# Editing a nanobody against a gamma-glutamylcyclotransferase AIG2-like domain

The target is a bacterial gamma-glutamylcyclotransferase AIG2-like domain-containing protein.

Target sequence: MNTELLFSYGTLRLPEVQRNTFGRELDGRPDAIIGYDLDYVTITDPEVVALSGSDRHPILRPSAAPDAAVSGTVFAISTAELAAADDYEVDAYRRISVPLRSGARAWVYVFAE

Starting nanobody, numbered sequentially along the chain: QVQLQESGGGLVQPGGSLRLSCSASGSIFKHSIMGWYRQALGKQRELVANIFSLGDTDYIDSVKGRFTISRDNAKNMVYLQMNSLKPEDTAVYFCNAGRFILASPGGPALYWGQGTQVTVSS

A model of the two together, with the target as the first chain:
């Protein structure tokens, strides 16, 4: 039934964000993205700054460190719910596929420089 | 530039009704949690009601059953119908839009109107 995994280290973990995006609260499980470090970049695009309230936004950078991981929560959602999340997110962010410590792959939104 | 604009405030007797309106630009309104806050003289601004982009609502206890928040997504409007008004409802009422970026670990981007005065007095 649920066909997509969506990973969050951010506000998607908040029930009010889930209610606003999907109309329901999600069940999440702790997990980690492997092979990446979480970093922050300064964003100058005025639309992104206005919608986010910040010029500092997360980006994932590949890392060769053996223990490189980014902790967060993974959610199982439908394909239709993934499309709703894509519509919700601002165009400056893109969805990439990443490996998880659990052995699955999941989607995560990152700033698309 | 004005991103959110309230209207509909005024002076009303206890037990009376008012309807507040808030217009927003489409870019701010889309996907935002819309809300009404109020600030009485000498007090901190407090939430009154929220309405989520899909239509779900929350109210503080002191206004439940008396106030109704609604939104018209086609017109980028949010409304607050206030019935059975009491003197303690006297405040400046602010429209608010909160937009979360799913990827961001931070809180929402918040937008505020300039406020509309509601005075409930005999």
């Amino acid at each position: 039934m649920n066909t997509e995994l969506l990973f969050s280290y951010g506000t998607l973990r908040l029930p009010e964000v889930q209610r606003n995006t999907f109309g329901r609260e999600l069940d999440g499980r702790p997990d980690a993205i492997i092979g990446y470090d979480l970093d922050y970049v300064t964003i100058t695009d005025p639309e992104v700054v206005a919608l986010s309230g910040s010029d500092r936004h997360p980006i994932l950078r590949p890392s060769a460190a053996p223990d490189a991981a980014v902790s967060g929560t993974v959610f199982a959602i439908s394909t239709a719910e993934l499309a709703a999340a894509d519509d919700y997110e601002v165009d400056a962010y893109r969805r990439i596929s990443v490996p998880l410590r659990s052995g699955a792959r999941a989607w995560v939104y990152v700033f698309a420089e | 530039q004005v991103q959110l604009q309230e209207s509909g405030g005024g002076l009303v007797q206890p037990g009376g009704s008012l309807r507040l309106s808030c217009s927003a630009s489409g870019s701010i309104f889309k996907h935002s949690i819309m809300g009404w806050y109020r600030q009485a003289l000498g007090k901190q601004r407090e939430l009154v009601a929220n309405i989520f982009s899909l239509g779900d609502t929350d109210y503080i206890d002191s206004v439940k059953g008396r106030f109704t928040i609604s939104r018209d997504n086609a017109k980028n409007m949010v409304y607050l119908q206030m019935n059975s008004l009491k003197p303690e409802d006297t405040a400046v009422y602010f429209c608010n839009a909160g937009r979360f970026i799913l990827a961001s670990p931070g809180g929402p981007a918040l937008y505020w109107g300039q406020g509309t005065q509601v005075t409930v007095s005999s």

Nothing here is measured: every structure and every effect on binding is a model's prediction.

## CDR3 positions 100 and 102

Trial 1 makes F100Y and L102M in the binder, and predicted binding is stronger than for the starting design. Tyrosine keeps phenylalanine's contacts with target T11, E16 and V17, reaches L14 and adds a hydrogen bond to E16. Methionine stays against target A85, Y88 and E89, extends to L12 and Y109, and gains backbone hydrogen bonds with T11 and L12. Either edit could be responsible, and the pair becomes the baseline.

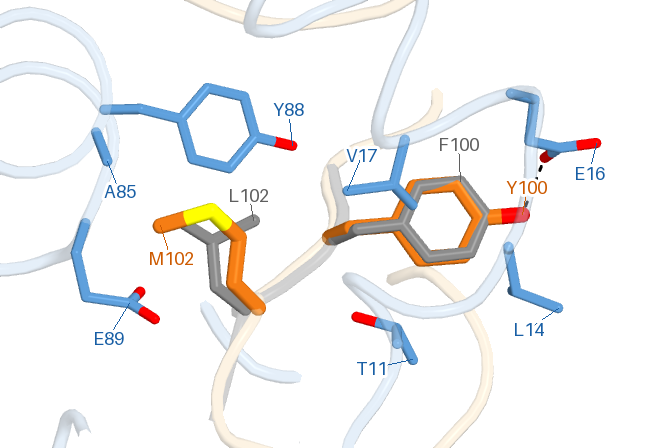
F100Y and L102M near target T11, E16, Y88 and E89, with old side chains gray, new ones orange and target residues blue. Each close-up shows one of several predicted models, with close polar atoms joined by dashes; the description keeps to bonds found in a majority of the models.

Trial 2 combines Y100G with M102L, and the computed strength of binding shrinks sharply. The model cannot place this binder reliably. Leucine was already accommodated in the starting design, so suspicion falls on glycine, which removes the ring lying against target T11 and V17.

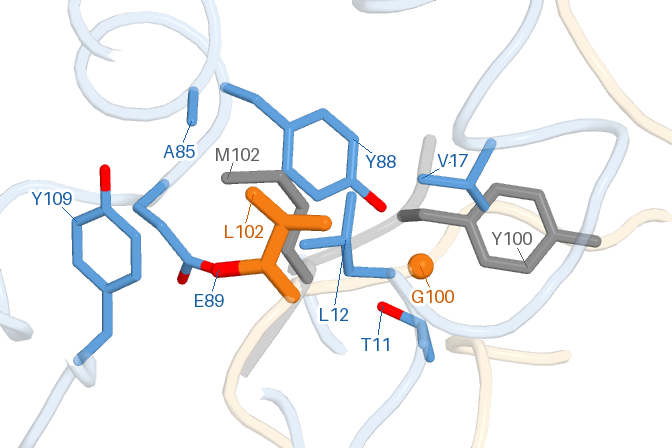
Y100G and M102L near target T11, L12, V17 and Y88.

Trial 3 tests Y100P alone, and the model says it greatly weakens the interface. Again no dependable pose emerges. Proline lacks the aromatic ring, constrains the loop and has no backbone NH, which may disrupt the hydrogen bond to target Y88. The baseline stays.

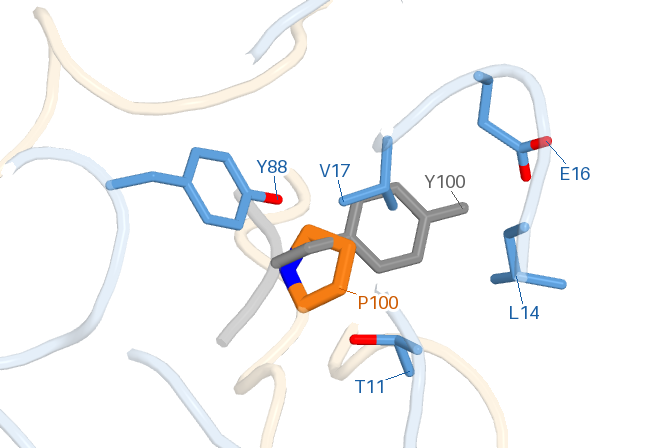
Y100P near target T11, L14, E16, V17 and Y88.

## Contacts from CDR1 and CDR3

In trial 4, with I33N and Y111F in place, predicted binding is far weaker than for the baseline. Isoleucine rests against target E16 and N20, while asparagine only grazes them. Phenylalanine lacks the hydroxyl that bonded to the backbone of target A50. Binder H31 also loses its backbone bond to target N20. The blame cannot be divided, and both edits are dropped.

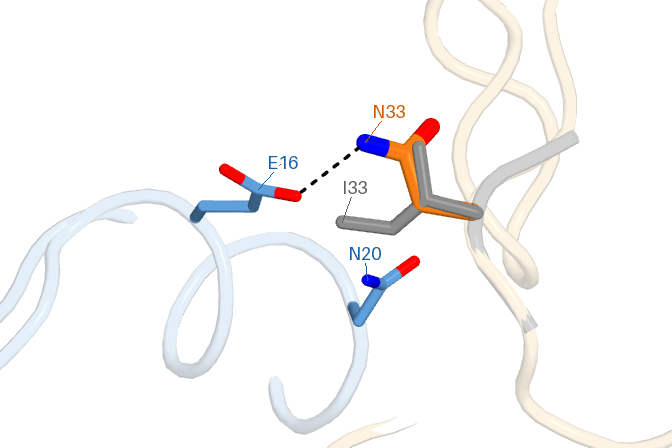
I33N beside target E16 and N20.

Trial 5 pairs M102G with P105D, and expected binding falls steeply. With no trustworthy pose, only the old contacts offer clues. Glycine gives up methionine's packing around target L12, A85 and Y88, while aspartate puts a charge where proline met target P58. Both may also loosen the loop, and neither is kept.

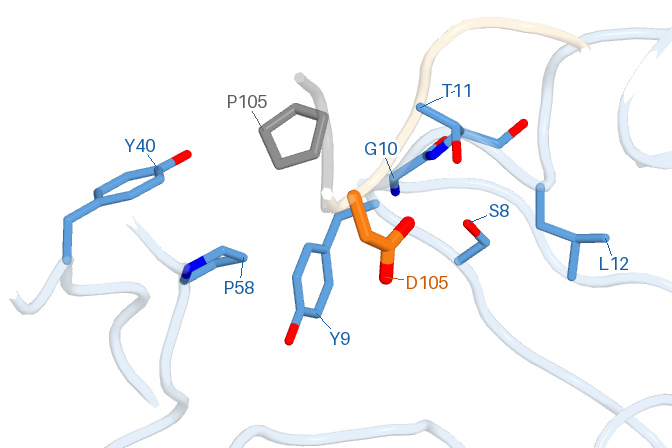
P105D near target G10, Y40 and P58, with the variant laid onto the earlier design's pose.

Trial 6 introduces S27I and M102H, which the model says weaken the interface. Position 27 has no lasting target contact in either form, making histidine the likelier cause. It gains hydrogen bonds to target T21 and E89 but loses A85, Y109 and the backbone bond with L12, and binder A103 loses its backbone bond to target E89. The polar gains apparently fail to compensate, so the baseline stands.

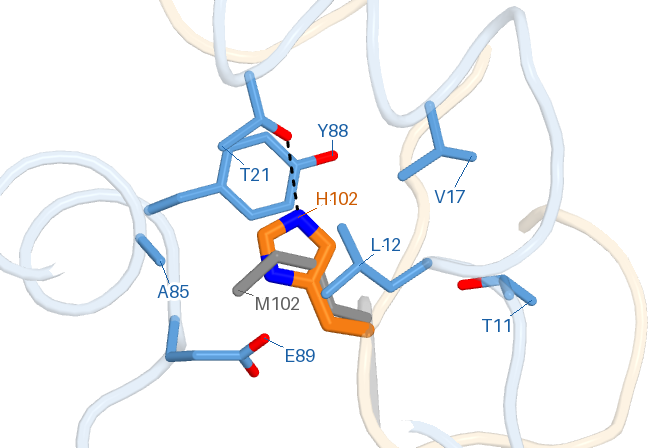
M102H among target L12, T21, A85, Y88 and E89.

In trial 7, with M102Y and S104H, binding is predicted to be weaker than for the baseline. Tyrosine keeps methionine's packing partners and adds target V17 and a hydrogen bond to T21, but also loses the backbone bond with L12. H104 reaches target H57 and P58 while giving up some hydrogen bonding to T11. Wider contact may be costing backbone fit, and the pair is set aside.

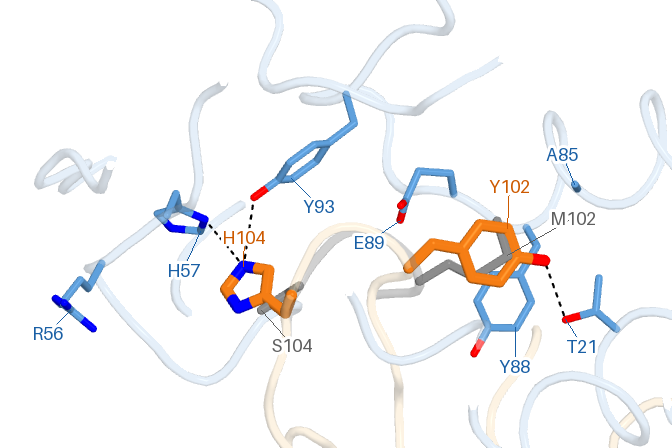
M102Y and S104H near target T21, H57, A85, Y88 and E89.

For trial 8, the K30S and H31S variant, computed binding strength shrinks. K30 only brushed target D87, whereas H31 lay against D87 and Y88 and bonded to the D87 backbone. S31 retains just the backbone bond to target N20. Losing histidine's reach is the likelier explanation, and neither serine is kept.

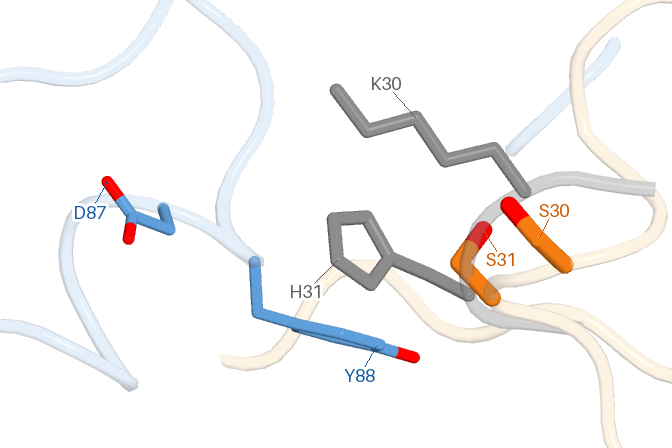
K30S and H31S beside target D87 and Y88.

## Around target E16 and R19

Trial 9 makes G98R, and the model says it strengthens the interface. Glycine had no consistent contact with the target, while arginine forms a salt bridge with target E16. Its long, positive side chain probably helps by reaching an acid already flanked by binder I33, F52 and Y100. R98 joins the baseline.

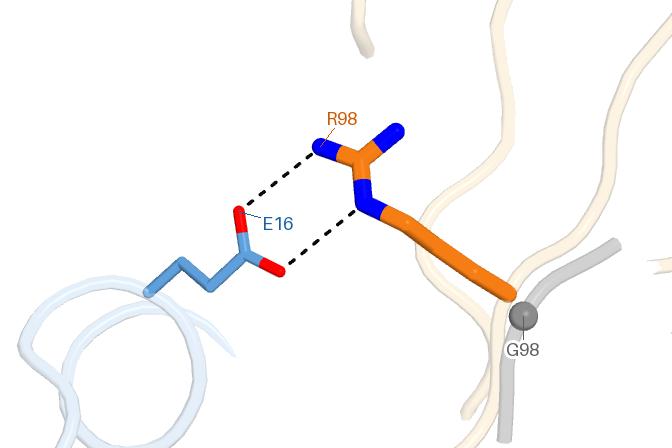
G98R beside target E16.

In trial 10, with F52D and A103Y in place, predicted binding is far weaker than for the baseline. F52 covered target E16, R19 and N20. Aspartate hardly meets R19 despite their opposite charges, and binder D56 and D58 lose their salt bridges to it. Y103 reaches target S8 but loses alanine's contact with Y93 and backbone bond to E89. Crowded negative charge, excess bulk or both could explain this, and the edits are discarded.

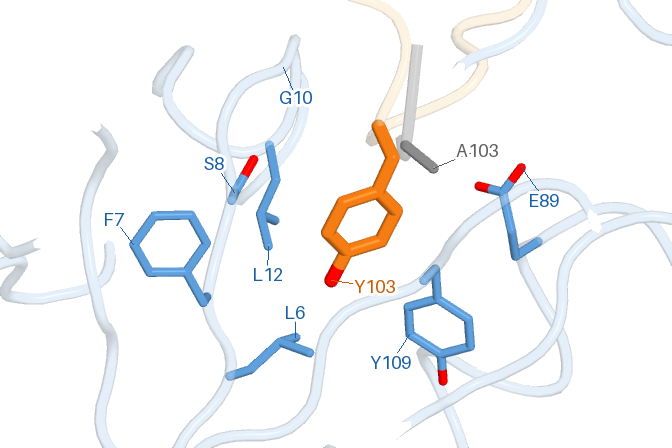
A103Y near target S8, E89 and Y109.

## CDR3 beside target H57

For the S104R variant in trial 11, the expected strength of binding holds about level. Arginine preserves the backbone pairing with target T11, bonds to S54 and the R56 backbone, and lies along H57 and P58. Meanwhile binder P105 loses target P58, so gains and losses may cancel. The baseline keeps serine.

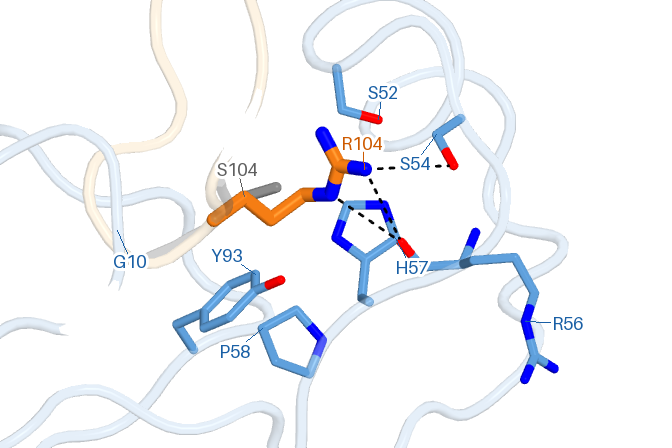
S104R near target S54, R56, H57 and P58.

## Binder positions 31, 33 and 100

Trial 12 tests I33S, and the model says it weakens the interface. Serine trades isoleucine's packing against target E16 and N20 for hydrogen bonds to them. As with I33N, binder H31 loses its backbone bond to target N20. A nonpolar side chain seems to suit this spot even though its partners are polar, so I33 stays.

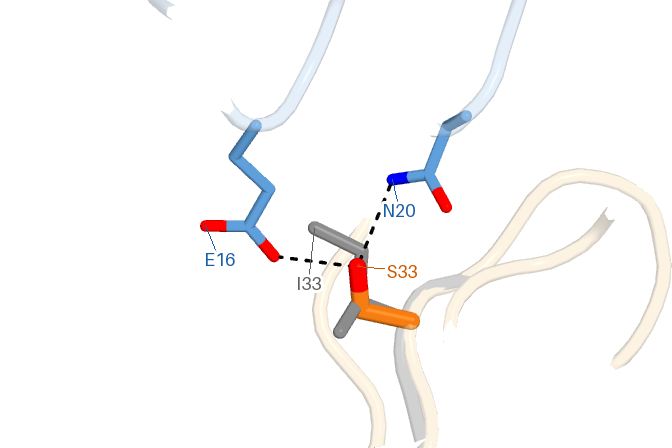
I33S beside target E16 and N20.

In trial 13, with H31T and I33H, binding is predicted to be far weaker than for the baseline. The model finds no convincing placement. Threonine may be too short for target D87 and Y88, and histidine too bulky or polar beside E16 and N20, but their effects cannot be separated. Neither goes forward.

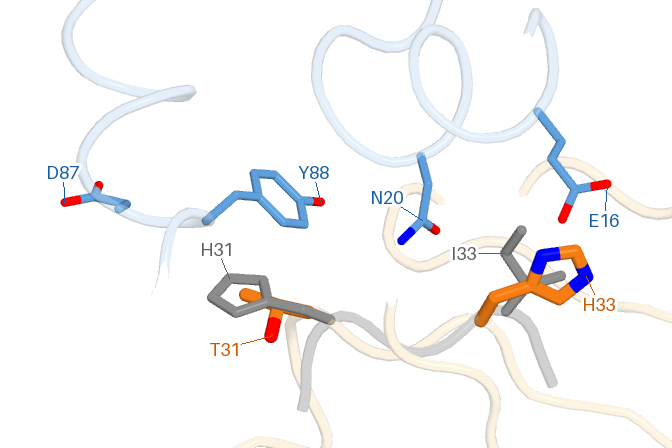
H31T and I33H near target E16, N20, D87 and Y88.

For trial 14, Y100M, computed binding drops sharply. Methionine still meets target T11, L14, E16 and V17, but the hydrogen bond to E16 disappears, as does binder S104's backbone pairing with target T11. The starting phenylalanine also lacked that E16 bond, which suggests the flat, rigid ring itself matters. Tyrosine stays.

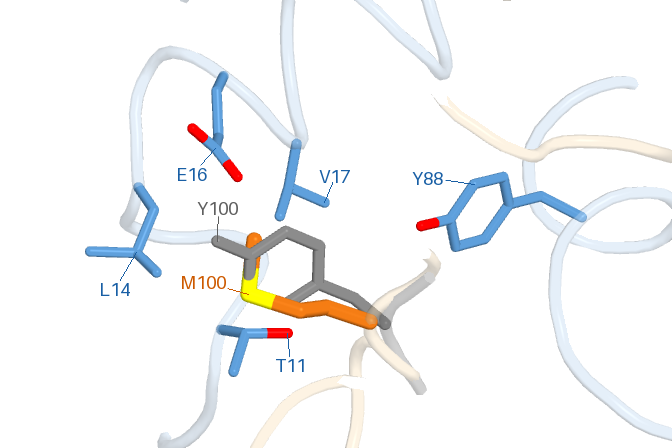
Y100M among target T11, L14, E16, V17 and Y88.

Trial 15 combines H31F and Y100N, and the model says they greatly weaken the interface. F31 keeps histidine's packing against target D87 and Y88 but cannot replace its bond to the D87 backbone. N100 loses target L14 and E16. This fits a need for an aromatic ring at 100, though F31 may contribute, and both are dropped.

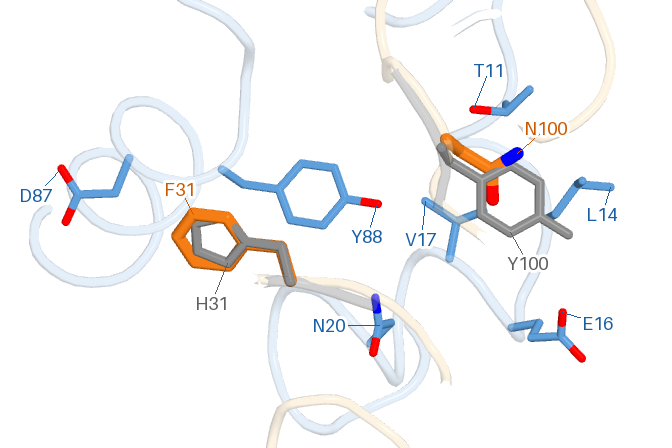
H31F and Y100N near target T11, E16, V17, D87 and Y88.

## Beside target N20 and H57

In trial 16, with S53Q and G106E in place, predicted binding is stronger than for the baseline. Glutamine gives up one of serine's hydrogen bonds to target N20 but lies against that residue. Glycine only skimmed target T11 and S52, while glutamate settles against S54 and H57. Binder S104 gains a hydrogen bond to target H57, and binder P105 reaches target G10. Fuller packing may explain the gain, though neither edit is isolated. Both are kept.

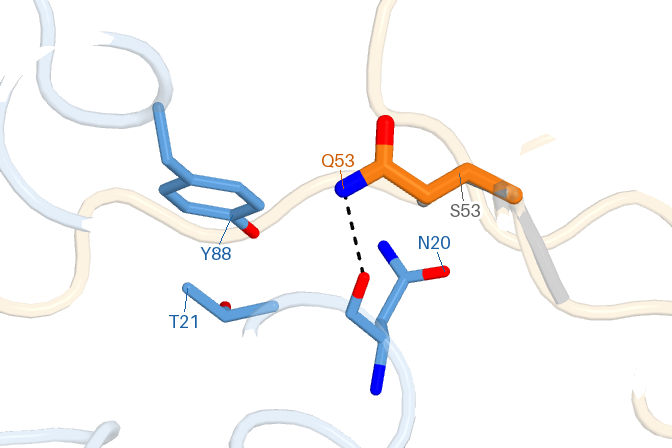
S53Q near target N20, T21 and Y88.

## The whole interface

The best design carries S53Q, G98R, F100Y, L102M and G106E. It is predicted to bind far better than the starting nanobody, with a confidently modelled interface.

Final sequence: QVQLQESGGGLVQPGGSLRLSCSASGSIFKHSIMGWYRQALGKQRELVANIFQLGDTDYIDSVKGRFTISRDNAKNMVYLQMNSLKPEDTAVYFCNARRYIMASPEGPALYWGQGTQVTVSS

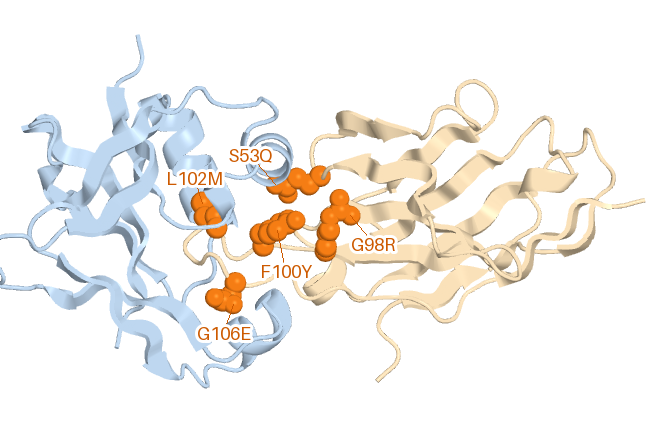
The final complex, with the target pale blue, the binder pale orange and side chains that differ from the start as orange spheres.

The predictions favor a CDR3 whose backbone bonds to target T11, L12, Y88 and E89. They prefer an aromatic ring at binder position 100, with tyrosine also bonding to target E16, and arginine at 98 to pair with that same acid. At 102, a flexible, nonpolar methionine appears in the best designs. Small A103 and rigid P105 look worth preserving, as does Y111's hydroxyl, though each was only changed alongside another edit. Position 104 accepts serine or arginine.

In CDR1 and CDR2, the predictions favor nonpolar I33 against target E16 and N20. With less direct evidence, they support H31 against target D87 and Y88, and aromatic F52 beside the acidic D56 and D58 that hold target R19. The longer Q53 and E106 are favored as a pair.

The predictions argue against removing the ring at 100, putting polar residues at 33, or accepting new side-chain contacts at the cost of existing backbone hydrogen bonds.